User: I have a minibinder of 85 residues designed against a MaoC family dehydratase from Actinomycetes. How does it sit on the target?

Target: MRVIAGPADLAALAGTRLGASGFRTIEQRQIDAFAALTGDQQWIHTDAERAATGPFGVTIAHGMLTLSLGVALLAEVFRVDGANLVLHKGFDQVRFGVPVRCGSRVRLLADLTGVTPRARGFTEATLAVTMEIERRTRPAYTALARMLYQEAPACVR

Starting design: GSGNKFFNQVEHRDPKTGISYAGEATIIPNPNSSDPNDFIIIEIKYYVWDKKLERYVPAPVSEELKKILLPKLQELVKKGRFYPD

The predicted pose of the binder on its target:
């Protein structure tokens, strides 16, 4: 975990790798919960017997499950202290690659590629993120994540 | 642009050294076949497990290891176990 003292300190780290999360196992109960929550109940995610003879040999996680998990894993890579709030502004260029088979372990890598000051105390960070799958040569996805960090209010005297 | 390219990988742990290797195949429909389910390997990239990074990194492998990895990849292709690029 990298700790950054405040949003204004992000600029000095532009062009660097912030680090990687720990590995997390993707389990069938998580896939089933995401399927129930979103209504995406396709057999490739939820029917273990049918999936065993299917193209992946086992059930796979939804691409959107793995993208959403990246938000939680990013918090294991780095923390920005002194922020009033954090907004996930969006993603650019999300590209899904290797399907994440049930039982796979995944981790997030984050590179800080850009930092732009904004009005009202905001700092915009652009992160190139890679969701790696343990023992695979290609990622589950890559994306550009855009984050907004607002400076905490100064103490008024 | 490679709409007809597919991929998958296999692994092998060398029992003498305990080192893990991966071979990743690039797969296309066989241009010399009328069978739409006939695919061939056109390239293999090789990797070694880096214990410090906990990831596969590109590396040359011995000819002995290539002879182990290739049949494993050919079995995946025969079974249709590969993904679009």
């Amino acid at each position: 975990m990298r700790v950054i003292a405040g949003p204004a300190d992000l600029a000095a780290l532009a062009g660097t790798r912030l680090g990687a999360s720990g590995f997390r196992t993707i389990e069938q109960r998580q896939i089933d919960a995401f399927a129930a929550l979103t209504g995406d109940q396709q057999w490739i995610h939820t029917d273990a017997e049918r999936a065993a003879t299917g193209p992946f040999g086992v059930t796979i996680a939804h691409g959107m499950l793995t993208l959403s998990l990246g938000v939680a894993l990013l918090a294991e890579v780095f923390r920005v202290d002194g922020a009033n709030l954090v907004l996930h502004k969006g993603f650019d260029q999300v590209r899904f690659g290797v399907p994440v088979r049930c039982g796979s372990r995944v981790r997030l890598l984050a590179d800080l590629t850009g930092v732009t000051p904004r009005a009202r105390g905001f700092t915009e960070a652009t992160l190139a993120v890679t969701m790696e799958i343990e023992r695979r040569t290609r990622p589950a996805y890559t994306a550009l994540a855009r984050m907004l960090y607002q400076e905490a209010p100064a103490c008024v005297r | 642009g490679s709409g007809n390219k597919f991929f998958n990988q296999v692994e092998h742990r060398d029992p003498k050294t305990g080192i893990s290797y991966a071979g990743e195949a690039t797969i296309i429909p066989n241009p010399n076949s009328s069978d739409p389910n006939d695919f061939i390997i056109i390239e293999i990239k090789y990797y070694v497990w880096d214990k410090k990074l906990e990831r596969y990194v590109p590396a040359p492998v011995s000819e002995e290891l290539k002879k182990i990895l290739l049949p494993k990849l050919q079995e995946l292709v025969k079974k249709g176990r590969f993904y679009p690029d």

Advisor: The structures and binding outcomes here are all computed predictions, not measurements. The binder's strands lie against an arginine-rich target loop, R135, R136, T137 and R138. Binder Q9 hydrogen-bonds to its backbone, while E11, E24 and D85 form salt bridges and F7, Y47, W49 and Y56 pack around it. Elsewhere, binder E54 and R55 pair with target R107 and E132 respectively, and binder Y83 rests on target F56 and P99.

User: Taking that as the reference, what does E24D+R55K do?

Advisor: E24 hydrogen-bonds to target T137 and pairs with R138. R55 pairs with target E132 but lies near the positive R17 and R107. The modelled interface improves, and this variant becomes the reference. D24 and K55 keep those bonds, and K55 avoids target R107, although binder E54 loses its salt bridge there. Reduced repulsion may help, but neither substitution is tested alone.

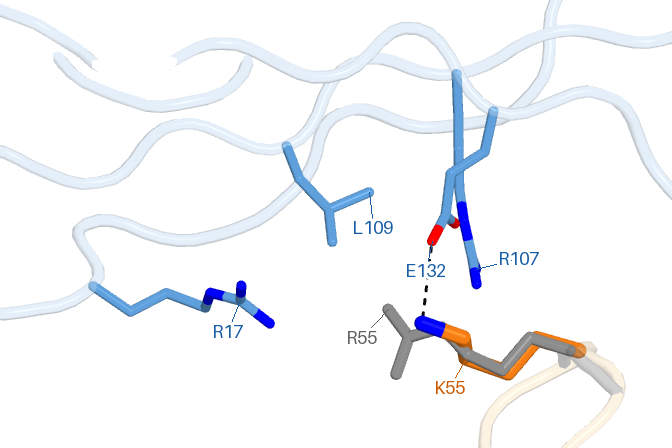
R55K beside target R17, R107, L109 and E132, with the old side chain gray, the new one orange and target residues blue. In every panel, a dashed line is a polar contact in that particular model; a bond that most other predictions lack is treated as absent in the text.

User: What about F7H+E11L? F7 lies against target V98 and R138, and E11 pairs with target R135.

Advisor: Predicted binding weakens sharply. The binder cannot be placed reliably, so there are no new contacts to read. Making a hydrophobic contact more polar and removing a complementary charge could both contribute.

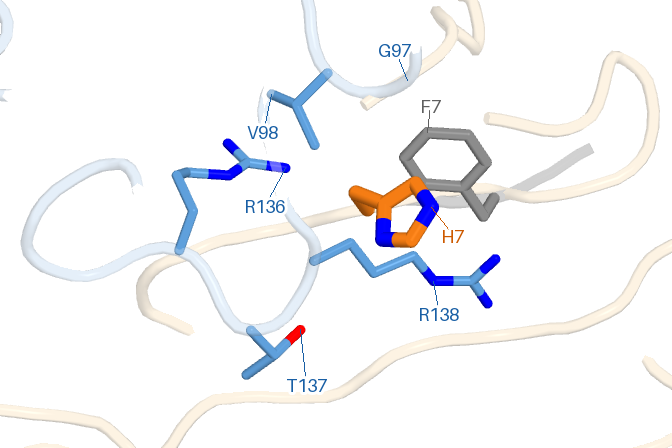
F7H, laid onto the earlier design's pose, near target V98 and R138.

User: And L53Y+Y83D? L53 bonds through its backbone to target R107, and Y83 touches target F56 and P99.

Advisor: This strengthens predicted binding, and both substitutions carry forward. Y53 keeps the backbone bond. D83 leaves target F56 but stays against P99 and gains salt bridges to R101 and R136. Binder Q9 and T26 add hydrogen bonds to target R136 and R138 respectively, while binder N8 loses its bond to R136. An acid between two arginines is a plausible source of the gain, though Y53 may contribute.

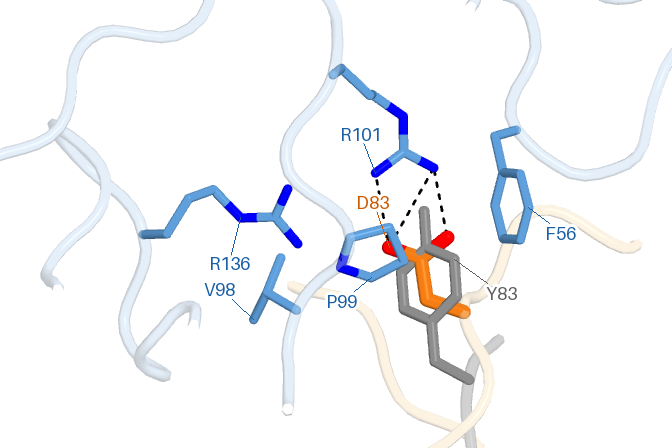
Y83D among target F56, P99, R101 and R136.

User: How does E11K+E54Y fare?

Advisor: E11 pairs with target R135, while E54 rests on target F23 and makes a backbone bond to R107. The modelled interface deteriorates. Y54 retains those contacts and adds a hydrogen bond to target E134, but K11 only grazes target R135, which also loses a hydrogen bond from binder Y56. The charge reversal probably outweighs anything the tyrosine adds.

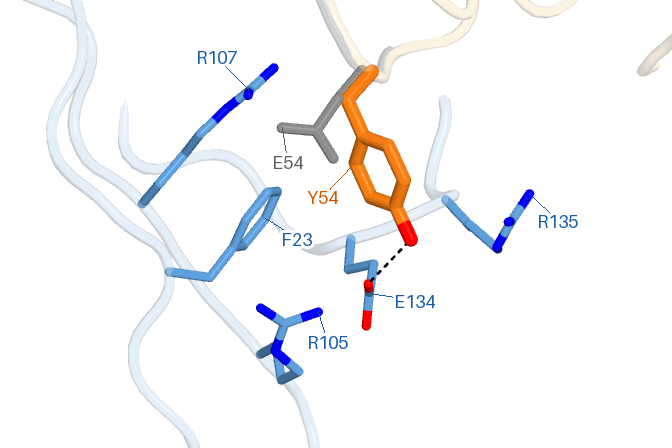
E54Y with target F23, R107, E134 and R135.

User: What happens with F7M+W49Y+D85T?

Advisor: F7 contacts target V98 and R138, W49 lies against target R135, and D85 now pairs with target R95 and R138. The modelled interface improves, making this the reference. M7 and Y49 preserve the packing, and binder S20 gains a hydrogen bond to target R135, while T85 gives up the salt bridges. Those bridges appear dispensable, and the slimmer side chains may fit better, but the credit cannot be divided.

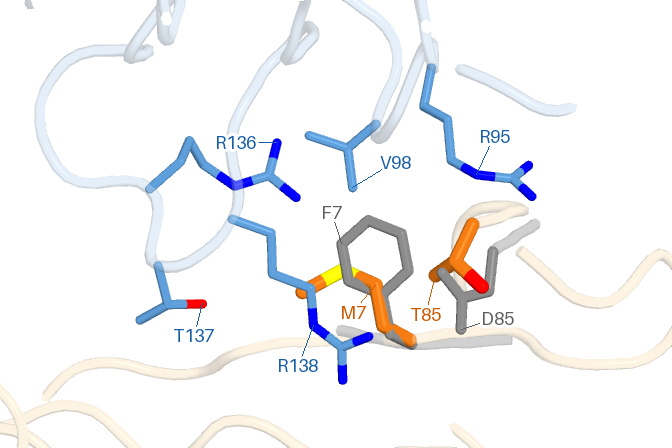
F7M+D85T near target R95, V98 and R138.

User: What of M7S+Y47S? M7 meets target V98 and R138, and Y47 covers target T137.

Advisor: Binding is predicted to be much weaker. S7 hydrogen-bonds to target R138 but loses V98, and S47 hardly reaches target T137. Binder D24 also loses its hold on that threonine. Serines are probably too short to supply the packing around this loop.

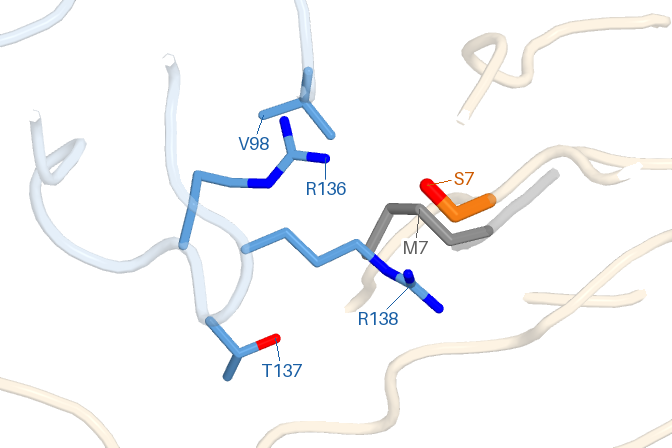
M7S beside target V98 and R138.

User: And Y53K+Y56M?

Advisor: Y53 makes the backbone bond to target R107. Binder Y56 lies across target R135 and T137, hydrogen-bonding to the arginine. The modelled interface deteriorates greatly. K53 keeps the backbone bond and M56 still packs, but the tyrosine's hydrogen bond disappears, as do those from binder Q9 to target R136 and binder T26 to target R138. Losing the ring and hydroxyl at 56 may loosen the fit, and a lysine near target R107 may add repulsion.

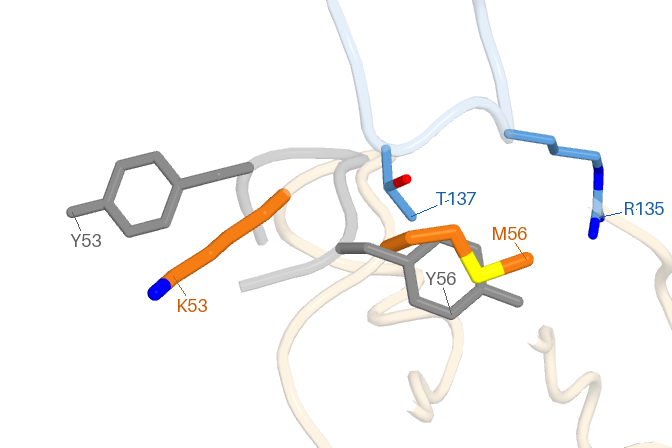
Y56M+Y53K, shown with target R135 and T137.

User: What does M7I+E11R+Y47R give? M7 touches target V98 and R138, E11 pairs with target R135, and Y47 meets target T137.

Advisor: It gives a large drop in predicted binding, with no dependable placement of the binder. Two added arginines facing an arginine-rich loop suggest repulsion. The isoleucine's own effect is unknown.

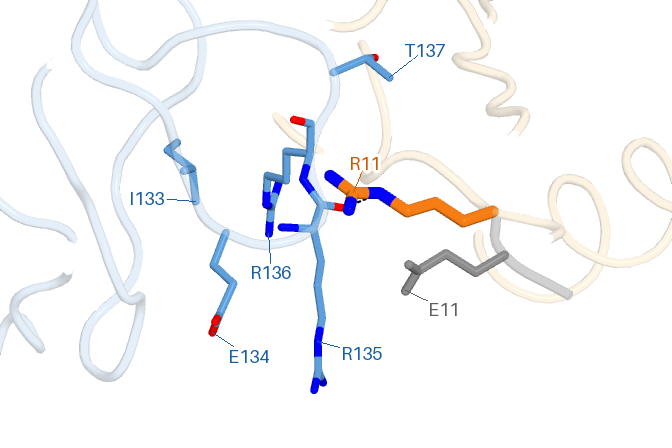
E11R near target E134, R135 and R136.

User: How about M7H+K55R? M7 sits on target V98 and R138, and K55 pairs with target E132, near R17.

Advisor: The modelled interface is far poorer. H7 hydrogen-bonds to target R138 but loses V98. R55 keeps the salt bridge and again approaches target R107. Lost hydrophobic packing and renewed repulsion are both likely costs.

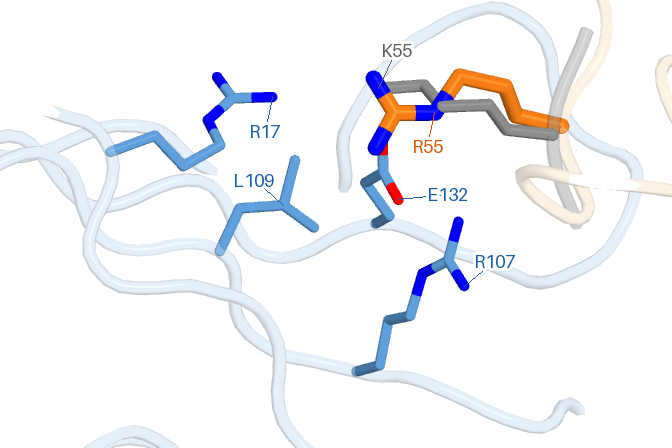
K55R among target R17, R107, L109 and E132.

User: And M7Y+D24E? M7 spans target V98 and R138, while D24 engages target T137 and R138.

Advisor: Predicted binding falls steeply. Y7 touches target R138 but not V98. E24 keeps its hydrogen bond and salt bridge but stops packing against target T137, and binder T26 loses its bond to target R138. As with serine and histidine, a polar group at position 7 may suit the valine poorly, though the longer acid could also matter.

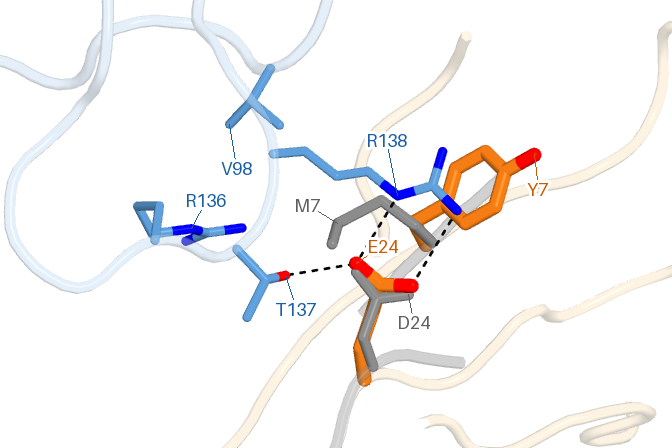
D24E+M7Y with target V98, T137 and R138.

User: What follows from Q9M+Y56I+R81Y?

Advisor: Q9 hydrogen-bonds to the backbone of target R135 and T137, and also to the R136 and T137 side chains. Y56 contacts target R135 and T137, while R81 has no lasting contact. Predicted binding is much weaker, and the binder's position becomes uncertain. Methionine cannot reproduce glutamine's hydrogen bonds, which is a likely cause alongside the loss of Y56.

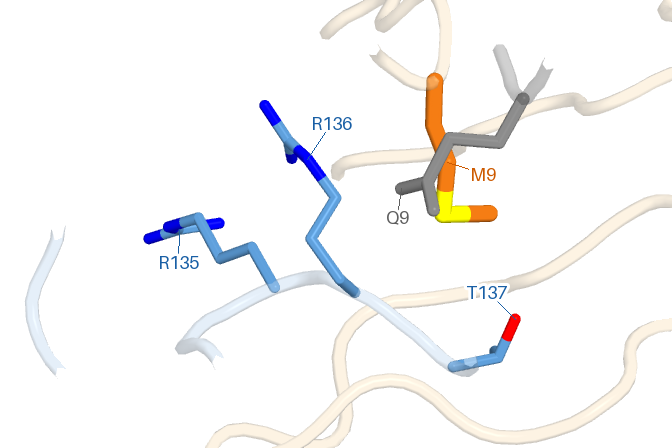
Q9M beside target R135, R136 and T137.

User: What about Q9E+E11Y? That changes the same glutamine on the target loop and the acid paired with target R135.

Advisor: The modelled interface deteriorates severely, leaving no trustworthy arrangement. Glutamate matches the loop's charge but lacks glutamine's hydrogen-bond donor, and tyrosine cannot form a salt bridge. Either could account for the loss.

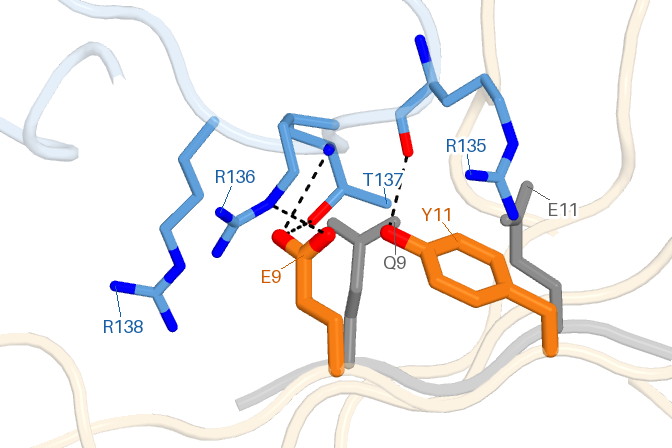
Q9E+E11Y against target R135 through R138.

User: How does E11A+Y49F do? E11 pairs with target R135, and Y49 leans on it.

Advisor: It is predicted to weaken binding greatly. F49 still lies against that arginine, but A11 makes no persistent contact. The missing salt bridge is the likelier cause, although the lost hydroxyl may count too.

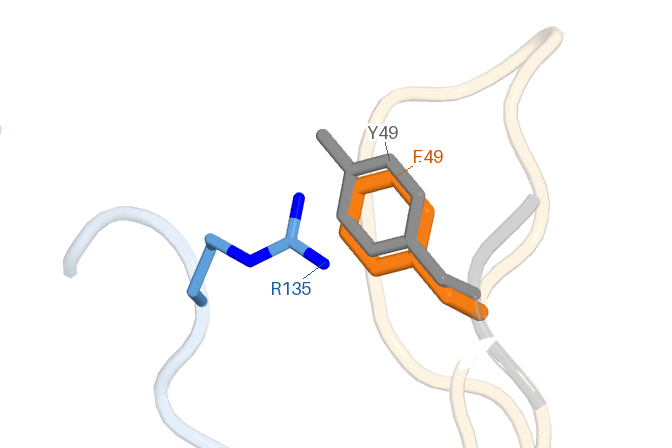
Y49F next to target R135.

User: And A22H+Y49F?

Advisor: A22 just brushes target T137, and Y49 rests on target R135. Predicted binding is far weaker, and no reliable complex emerges. Histidine may be too bulky for the space beside the threonine. However, both variants containing F49 fare badly, so it cannot be assumed harmless.

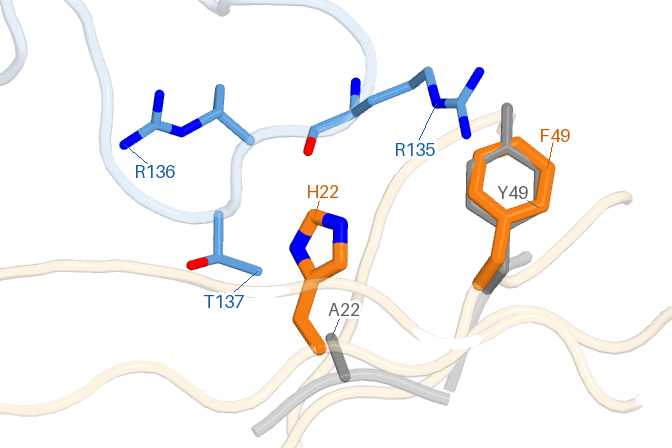
A22H+Y49F near target R135, R136 and T137.

User: What about E11R+Y56W? Both old residues bond to target R135, and Y56 also touches target T137.

Advisor: The modelled interface deteriorates drastically, and its contacts cannot be assigned. Arginine probably turns attraction to target R135 into repulsion, while tryptophan removes the hydroxyl and may crowd the loop.

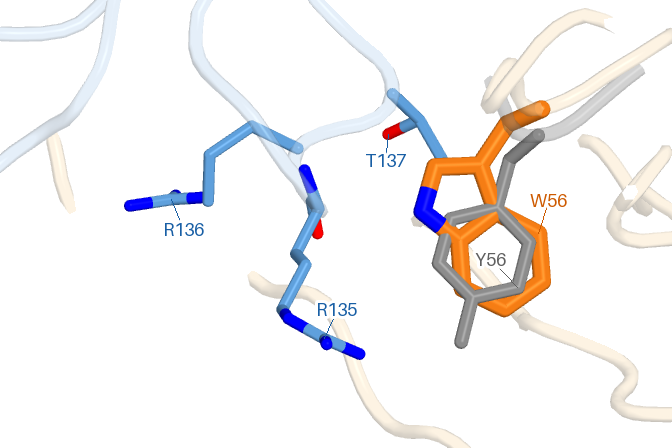
Y56W beside target R135, R136 and T137.

User: What does Q9D+E54F do? Q9 bonds along target R135 to T137, and E54 contacts target F23 and R107.

Advisor: Binding is expected to weaken substantially. D9 gains a salt bridge to target R136 and still bonds to T137, but loses the backbone of R135. F54 leaves target F23 and scarcely meets R107. The added charge pairing apparently cannot make up for the contacts lost at the two sites.

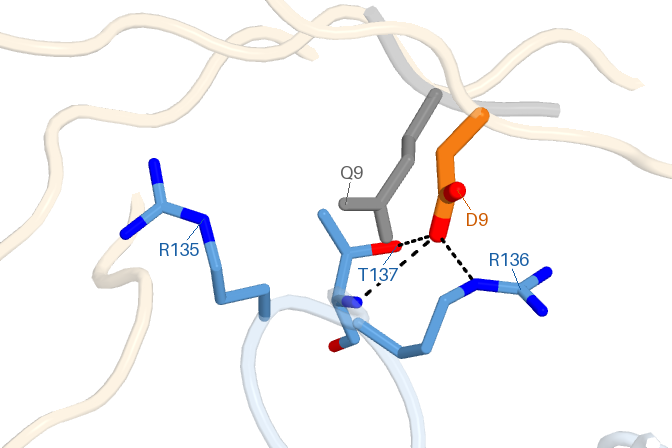
Q9D with target R135, R136 and T137.

User: And G1P+Y49L?

Advisor: G1 has no stable contact, while Y49 lies against target R135. The modelled interface deteriorates. P1 makes no lasting contact either, and L49 only skims the arginine. An aromatic face probably supports the flat guanidinium group better than leucine does, though an effect of the proline is not excluded.

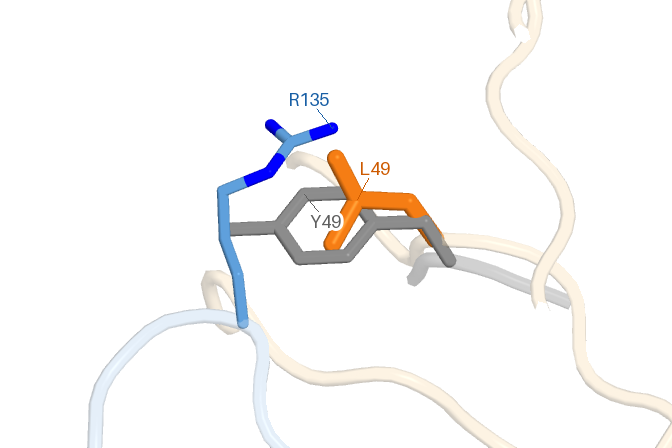
Y49L next to target R135.

User: Which design comes out best overall?

Advisor: It is the reference carrying F7M+E24D+W49Y+L53Y+R55K+Y83D+D85T. Its interface is confidently modelled, and its predicted binding is far better than the starting design's.

Final design: GSGNKFMNQVEHRDPKTGISYAGDATIIPNPNSSDPNDFIIIEIKYYVYDKKYEKYVPAPVSEELKKILLPKLQELVKKGRFDPT

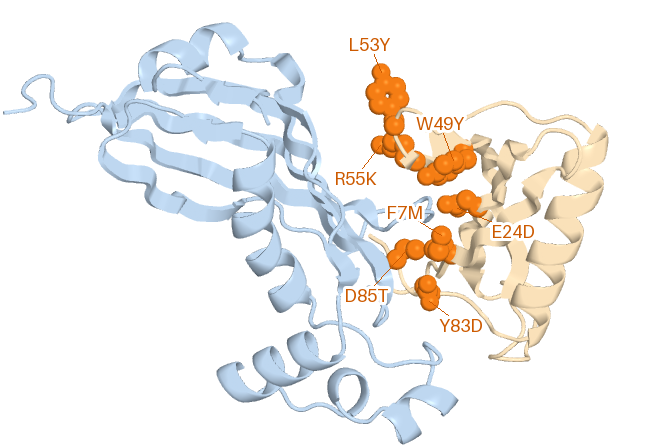
The whole final complex, with the target pale blue, the binder pale orange and side chains that differ from the start as orange spheres.

User: What does this target want from a binder?

Advisor: The predictions favor surrounding the target's R135 to R138 loop with acids, hydrogen bonds and close packing. On the binder, that means a glutamine at 9 to bond to the loop's backbone, with E11 facing target R135, D24 facing target T137 and R138, and D83 between target R101 and R136. Binder S20 and T26 add hydrogen bonds.

For packing, they favor a nonpolar side chain such as methionine at binder position 7, reaching target V98, and tyrosines at 47, 49 and 56 against target R135 and T137. At the edge, the backbones of binder residues 53 and 54 hold target R107, and binder K55 pairs with target E132.

They disfavor losing the acid at binder position 11, replacing Q9 or Y56, adding positive charge opposite the arginines, putting polar groups at 7, shrinking 47 or 49 to nonaromatic residues, and possibly adding bulk at 22. Because every variant combines substitutions, these preferences for single positions remain inferences.